Mutating a nanobody against a HicB family antitoxin

The target is a type II toxin-antitoxin system HicB family antitoxin from Aerococcus sanguinicola.

Target sequence: MKKLIYPCLIREEDNVYYAEFPDFESCFTDGETFDEAVANAKDLLEGILVVYAKQGKDFPVASRVHGSEEARMVLLEGNLD

Starting nanobody, numbered sequentially along the chain: QVQLQESGGGLVQPGGSLRLSCAASGSSISLYQMGWYRQAPGKQRELVAAIGRYGATNYADSVKGRFTISRDNAKNTVYLQMNSLKPEDTAVYYCTALDLPTLERYWGQGTQVTVSS

Structure prediction before any mutation:
């Protein structure tokens, strides 16, 4: 089965980490640490992929996005089980 | 389950300000990502602002610099401070709570904001 991989942009503001997925509308979360924000983002991604599958929607094609000084890019894998 | 009630809407002149409040009951907002959506007549509902459980904020481009979302978990309330209001901000404003593990979203009843001379 093919695994679904999407870029996630993570930035820090005032000791809070903000994680967002450019390929999904209004798809973001936060965390108190970088690792917590990444973990929460992975949970969010897997949840939204389940919703897409249940609705019969096509999964978005992953964008080509790059990190910057203000936002790190992390590739996150979502599994549909 | 969380119940949400908005207040603070009304009629205001262009350039004016309003502060919307969203009082939550039935559960603590500390468990939710909170937000404000709006819907103008004949248009799709759109995101205005959202605030994460830890305070990270996200704004629609059309309101950046004019609107500020905040949360007060101790009062179980979310706010939207709206400054420099324009006629295109006229809409019904809805408070939302999002449970991220389940992606279940809860909505308030909405409050009307009208910006007119």

Every structure and binding outcome here is a computed prediction, with no measured affinity behind it.

The first variant combines I51V and G52E in CDR2, and it ranks lower than the starting design. The binder's Ile51 and Gly52 only graze a target strand, both at Phe28 and the glycine also at Asp30. The variant cannot be placed reliably on the target. Glutamate may bring unwelcome bulk and negative charge near target Asp30, though its effect cannot be separated from that of the valine.

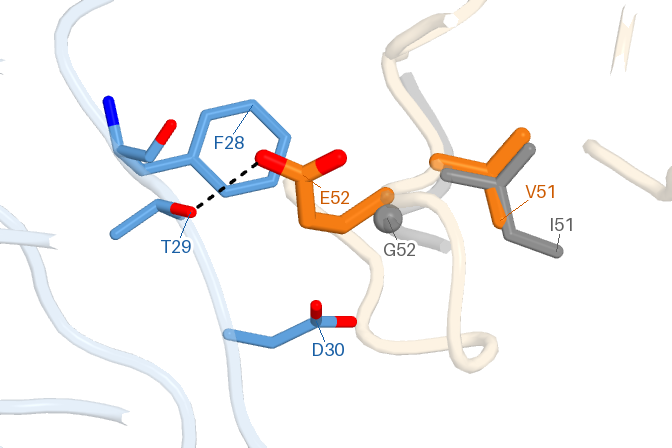
G52E and I51V beside target Phe28, Thr29 and Asp30, with old side chains in gray, new ones in orange and target residues in blue. Here and below, any dashes link polar atoms that lie close in one sampled model; a bond that most other predictions lack is treated as absent in the text.

Pairing G52D with Y54E, also in CDR2, gives a variant that scores below the starting design. The binder's Tyr54 lies against target Val16, Asp30, Gly31, Glu32 and Glu36, hydrogen bonding to Glu36 and, through its backbone, to Asp30. No dependable binding mode emerges after the change. A plausible reading is that the acidic patch repels the new carboxylates, while the ring that covered it is gone.

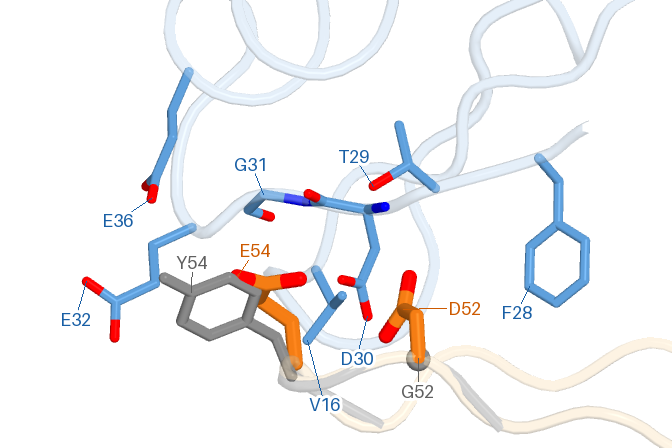
Y54E and G52D laid onto the earlier design's pose, near target Asp30, Glu32 and Glu36.

L103A, in CDR3, is favored by the calculation and becomes the current lead. Alanine keeps the leucine's contacts with Gly47 and Ile48 on a target helix, and the binder's Leu100 gains contact with target Thr29. Glycine leaves a helix backbone exposed to close approach, so a methyl group may be enough here, letting the loop settle more comfortably.

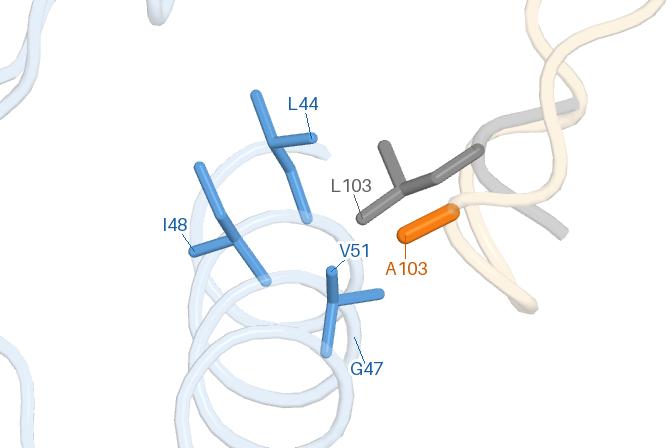
L103A facing target Leu44, Gly47, Ile48 and Val51.

With Y54W, the ranking is essentially unchanged, and the current lead keeps its tyrosine. Tryptophan preserves the backbone hydrogen bond to target Asp30 and still covers Asp30, Gly31 and Glu32. It reaches target Asn40 but gives up the Val16 contact and the hydrogen bond to Glu36, an apparently even trade.

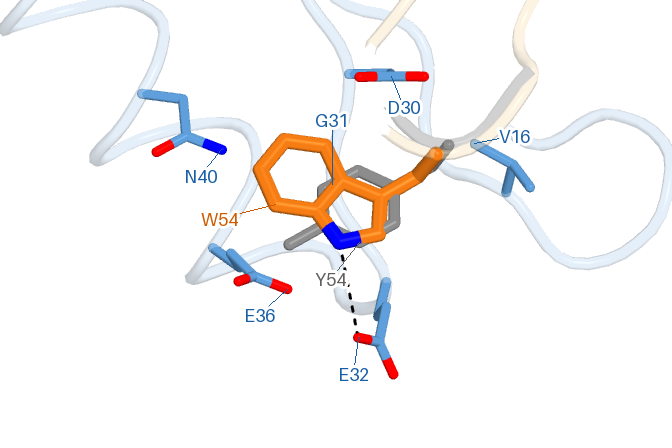
Y54W among target Val16, Asp30, Glu32, Glu36 and Asn40.

The CDR2 combination G52A, G55S and A56W ranks far worse than the current lead. In the lead, the binder's Gly55 and Ala56 hydrogen bond to target Asp30 through their backbones, Ala56 rests against target Tyr18, and Gly52 sits near Phe28. The variant yields no trustworthy complex. Enlarging three small residues together probably crowds a turn that must fit closely around Asp30.

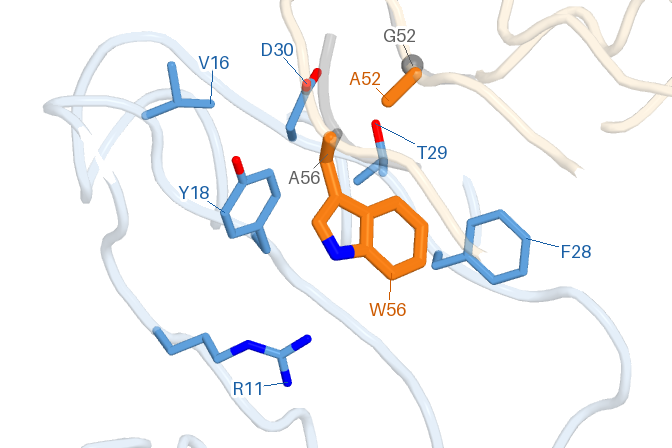
A56W and G52A near target Tyr18, Phe28 and Asp30.

Q33N in CDR1, together with L100G in CDR3, scores above the current lead and replaces it. The shorter Asn33 keeps the glutamine's contact with target Phe28 and the hydrogen bond to its backbone, and adds packing and a hydrogen bond with Thr29. Gly100 gives up the leucine's hold on target Thr29 and Leu44, merely skimming Asp43 and Leu44.

CDR2 contacts shift too. The binder's Thr57 and Asn58 form hydrogen bonds with target Arg11, and Ala56 takes over from Tyr54 against target Val16. The binder's Asn58 loses its Phe28 contact and its hydrogen bond to Tyr18. Removing the leucine may make room for asparagine at target Thr29, but the gain belongs to the pair.

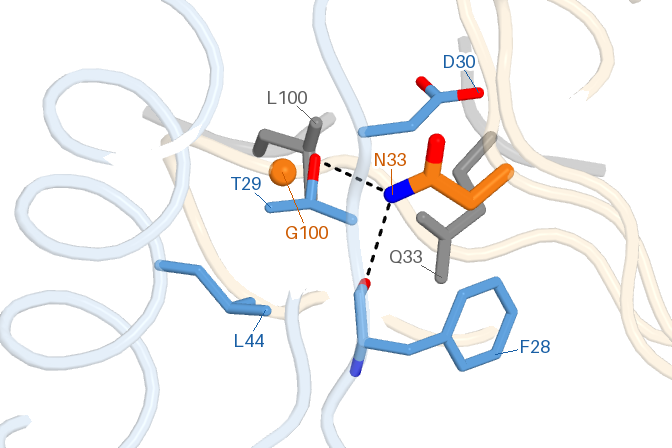
Q33N and L100G with target Phe28, Thr29, Asp30 and Leu44.

A variant carrying N33W, Y54K and R105N is expected to be a much weaker binder than the current lead. It replaces the amide that bonds to target Phe28 and Thr29, the ring over Gly31 and Glu32, and a CDR3 arginine that bonds to the backbone of target Ser26. With all three loops altered, its placement is too uncertain to assign blame. Lysine might seem suited to the acidic patch, but it does not rescue this combination.

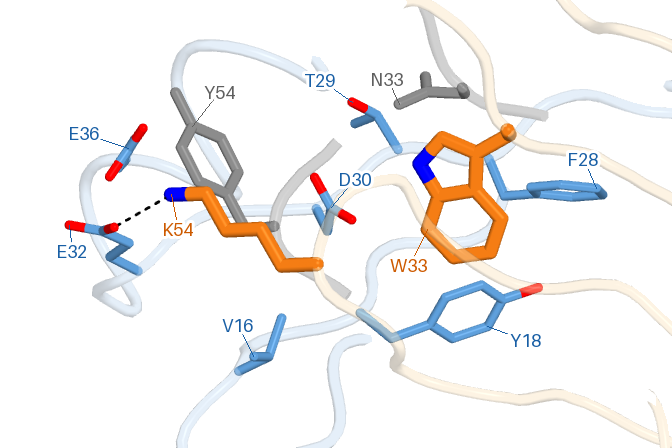
Y54K and N33W near target Phe28, Thr29, Asp30, Glu32 and Glu36.

The calculation disfavors G100Y relative to the current lead. Where glycine hardly meets the target helix, tyrosine lies against Asn40, Asp43 and Leu44 and hydrogen bonds to Asn40 and Asp43. However, the binder's Asn33 loses its packing with target Thr29, and Asn58 loses its bond to target Arg11. The ring seems to win local contacts at the expense of the fit elsewhere.

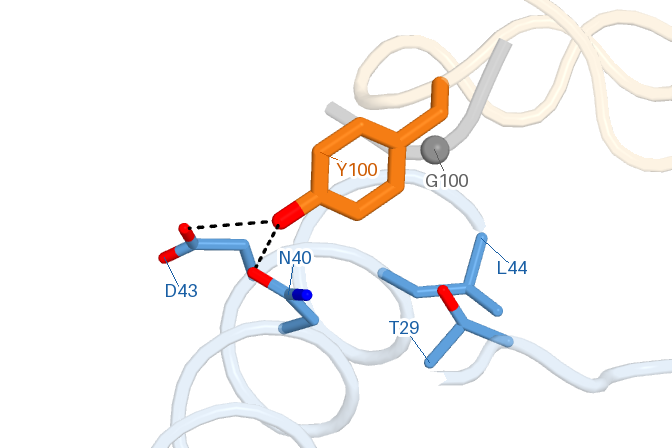
G100Y beside target Thr29, Asn40, Asp43 and Leu44.

R53Q with Y54L ranks below the current lead. Both CDR2 positions keep their backbone bonds to target Asp30, and leucine reaches Val16 but loses Glu36. The binder's Tyr37 and Arg105 gain hydrogen bonds to the target's Glu25–Ser26 loop, and its Arg45 forms a salt bridge with Glu25. Meanwhile, the binder's Asn33 lets go of target Thr29. That loss, together with the removal of a ring and a positive charge near acidic residues, may outweigh the gains.

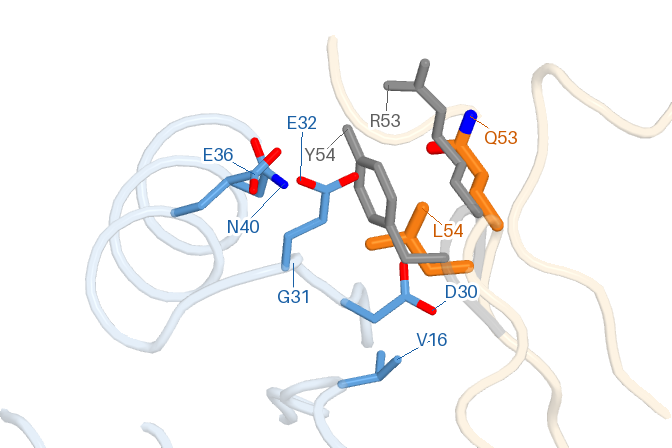
Y54L and R53Q near target Val16, Asp30, Glu32 and Glu36.

Combining N33S with T102Q drops the design far below the current lead, and no reliable complex is found. Serine may be too short to reproduce the asparagine's bonds to target Phe28 and Thr29. In CDR3, Thr102 only brushes target Gly47 and Val51, and a longer glutamine could crowd that helix. Either mutation could be responsible.

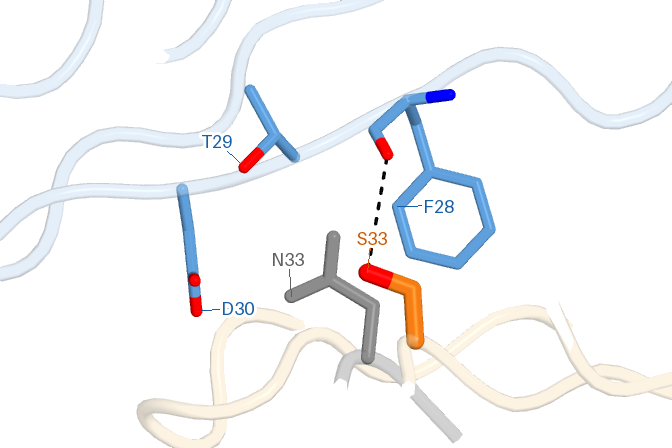
N33S next to target Phe28, Thr29 and Asp30.

I51K, G55T and A56R together also score far below the current lead, leaving the binding mode unresolved. The binder's Ile51 has little contact with the target, but Gly55 and Ala56 bond to target Asp30, and Ala56 nestles against Val16 and Tyr18. Branched threonine may strain the turn, while arginine would put bulk and positive charge near target Arg11.

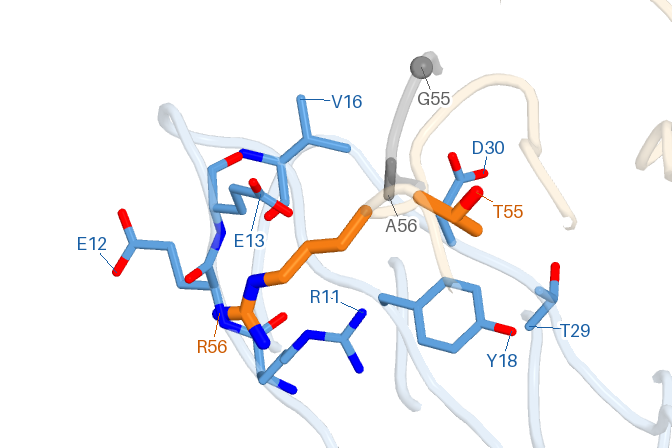
A56R and G55T laid onto the earlier design's pose, near target Arg11, Val16, Tyr18 and Asp30.

The pair G55N and A103M is strongly disfavored against the current lead. Asn55 retains the backbone bond to target Asp30, and Met103 extends the alanine's footprint from target Gly47 and Ile48 to Leu44 and Val51. Yet the binder's Leu98 loses contact with target Leu44, and Asn33 loses its hydrogen bond to Thr29. Given the earlier benefit of shortening position 103, methionine is the likelier cause, perhaps by pushing CDR3 out of place.

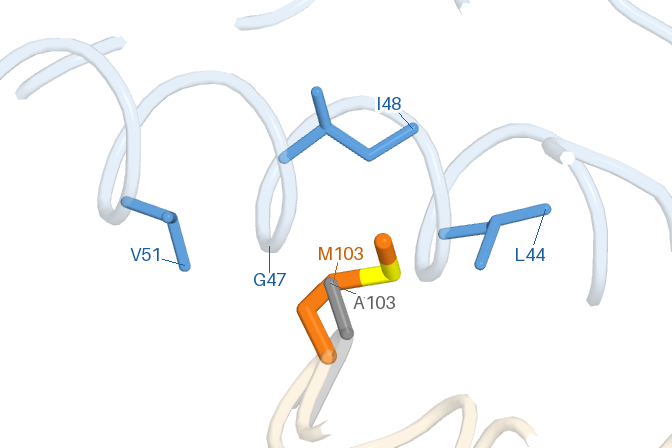
A103M against target Leu44, Gly47, Ile48 and Val51.

N33L on its own ranks worse than the current lead. Leucine is close to asparagine in size and still contacts target Phe28 and Thr29, but its side chain cannot form hydrogen bonds, and the bonds to both residues disappear. This suggests that position 33 needs polar chemistry as well as the right shape.

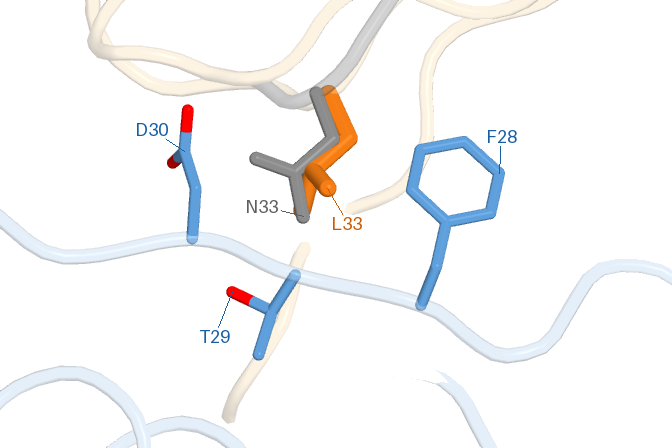
N33L beside target Phe28, Thr29 and Asp30.

A variant with Y54W, G55N and P101R is expected to be a stronger binder, and it becomes the current lead. Trp54 exchanges the tyrosine's interactions with target Glu36 for contact with Asn40 and a hydrogen bond to Glu32. Positions 54 and 55 keep their backbone bonds to target Asp30. In CDR3, Arg101 just skirts target Asp43 and Gly47, as the proline did.

Since Y54W alone was neutral, the gain presumably involves the other mutations, though the contacts do not show how. Asparagine can often adopt turn conformations typical of glycine, and arginine could complement the acidic surface from a distance. Tolerance of Asn55 here also strengthens the case against Met103.

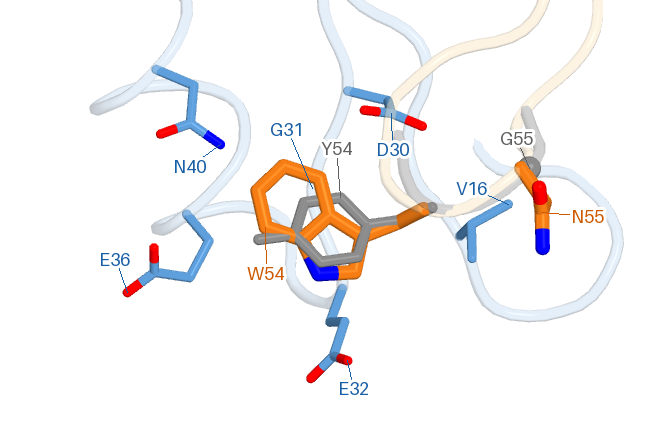
Y54W and G55N near target Asp30, Gly31, Glu32 and Asn40.

L31D, I51Y and R105D together rank higher than the current lead and are carried forward. Position 31, in CDR1, has no persistent target contact before or after, and Tyr51 approaches target Phe28 as faintly as isoleucine did. Asp105 abandons the arginine's packing and hydrogen bond with target Ser26, and Trp54 loses its bond to target Glu32. In return, the binder's framework Leu47 meets target Phe28, and its Ala50 meets target Tyr18. The benefit may be an indirect improvement in seating over these rings, as the mutated residues' own contacts do not explain it.

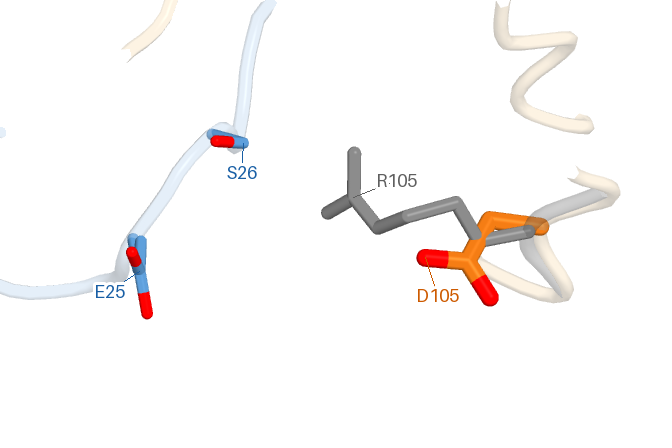
R105D near target Glu25 and Ser26.

With A50I, W54L and G100R, the design ranks far lower than the current lead and has no well-defined position on the target. In the lead, the binder's Ala50 fits against target Tyr18 and Phe28, Trp54 covers target Asp30 to Glu32, and Gly100 makes a backbone-to-backbone hydrogen bond with target Leu44. The mutations plausibly overfill two close approaches while shrinking a broad contact.

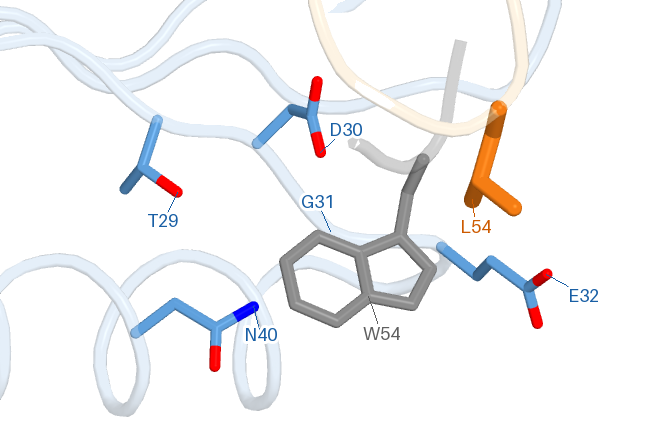
W54L near target Asp30, Gly31, Glu32 and Asn40.

The set A50D, R53K and A103F scores far below the current lead, again without a credible complex. Aspartate would put a charge against target Tyr18 and Phe28, and phenylalanine a large ring where alanine meets target Gly47 and Ile48. Both look more disruptive than lysine, since the binder's Arg53 bonds to target Asp30 through its backbone, but none is tested alone.

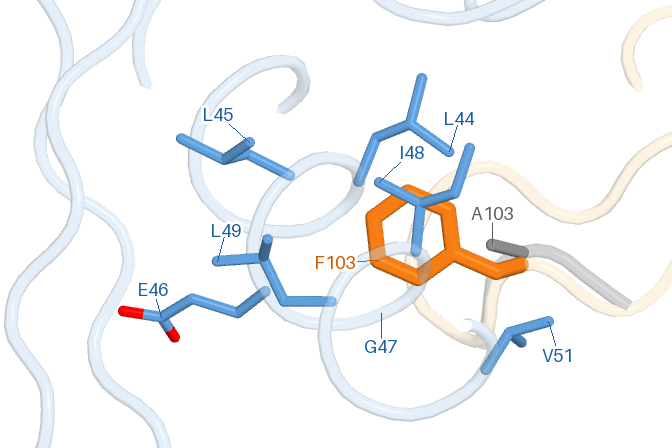
A103F laid onto the earlier design's pose, against target Leu44, Gly47, Ile48 and Val51.

A56G, L98D and A103Y are together heavily disfavored relative to the current lead, and the calculation cannot settle on a placement. Glycine removes the methyl group that meets target Val16 and Tyr18, aspartate replaces the leucine lying against target Leu44, and tyrosine adds bulk over Gly47 and Ile48. Lost hydrophobic contact and crowding probably both contribute.

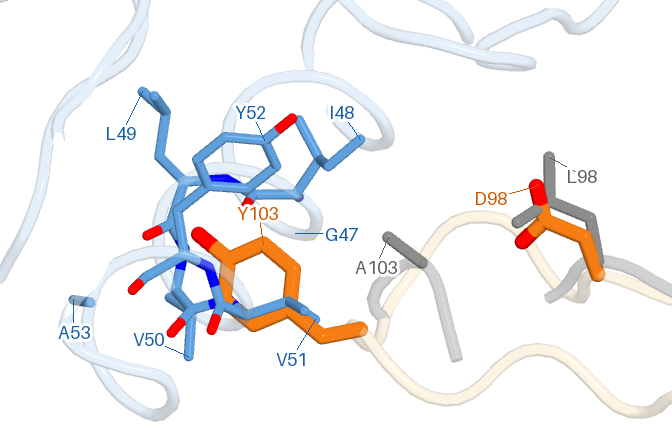
A103Y and L98D laid onto the earlier design's pose, near target Gly47, Ile48 and Val51.

The best design overall carries L31D, Q33N, I51Y, Y54W, G55N, L100G, P101R, L103A and R105D. It ranks far above the starting nanobody, and its interface is predicted with confidence.

Final sequence: QVQLQESGGGLVQPGGSLRLSCAASGSSISDYNMGWYRQAPGKQRELVAAYGRWNATNYADSVKGRFTISRDNAKNTVYLQMNSLKPEDTAVYYCTALDGRTAEDYWGQGTQVTVSS

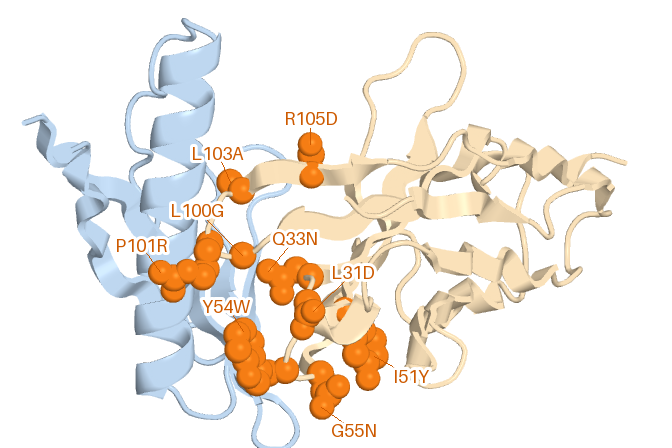
The whole final complex, with the target in pale blue, the binder in pale orange and side chains that differ from the start as orange spheres.

The predictions favor a binder that fits closely against the target's Phe28–Gly31 strand and the helix bearing Leu44, Gly47 and Ile48. Along the strand, they favor a short amide at binder position 33 for hydrogen bonds to target Phe28 and Thr29, and a CDR2 turn whose backbone, from 53 to 56, holds target Asp30. The best design has an aromatic ring at 54, asparagine at 55 and alanines at 50 and 56 against target Tyr18. Its Asn58 bonds to target Arg11, while its framework Tyr37 and Leu47 meet target Ser26 and Phe28, respectively.

Against the helix, the predictions favor glycine at binder position 100 and alanine at 103, with Leu98 supplying hydrophobic contact to target Leu44. They disfavor bulk at 100 and 103 and a nonpolar replacement at 33. Less certainly, because these mutations come only in combinations, they disfavor acidic residues near target Asp30 and larger side chains at binder positions 50, 52 and 56. Extra contacts tend not to help when they come at the cost of Asn33's grip on target Thr29.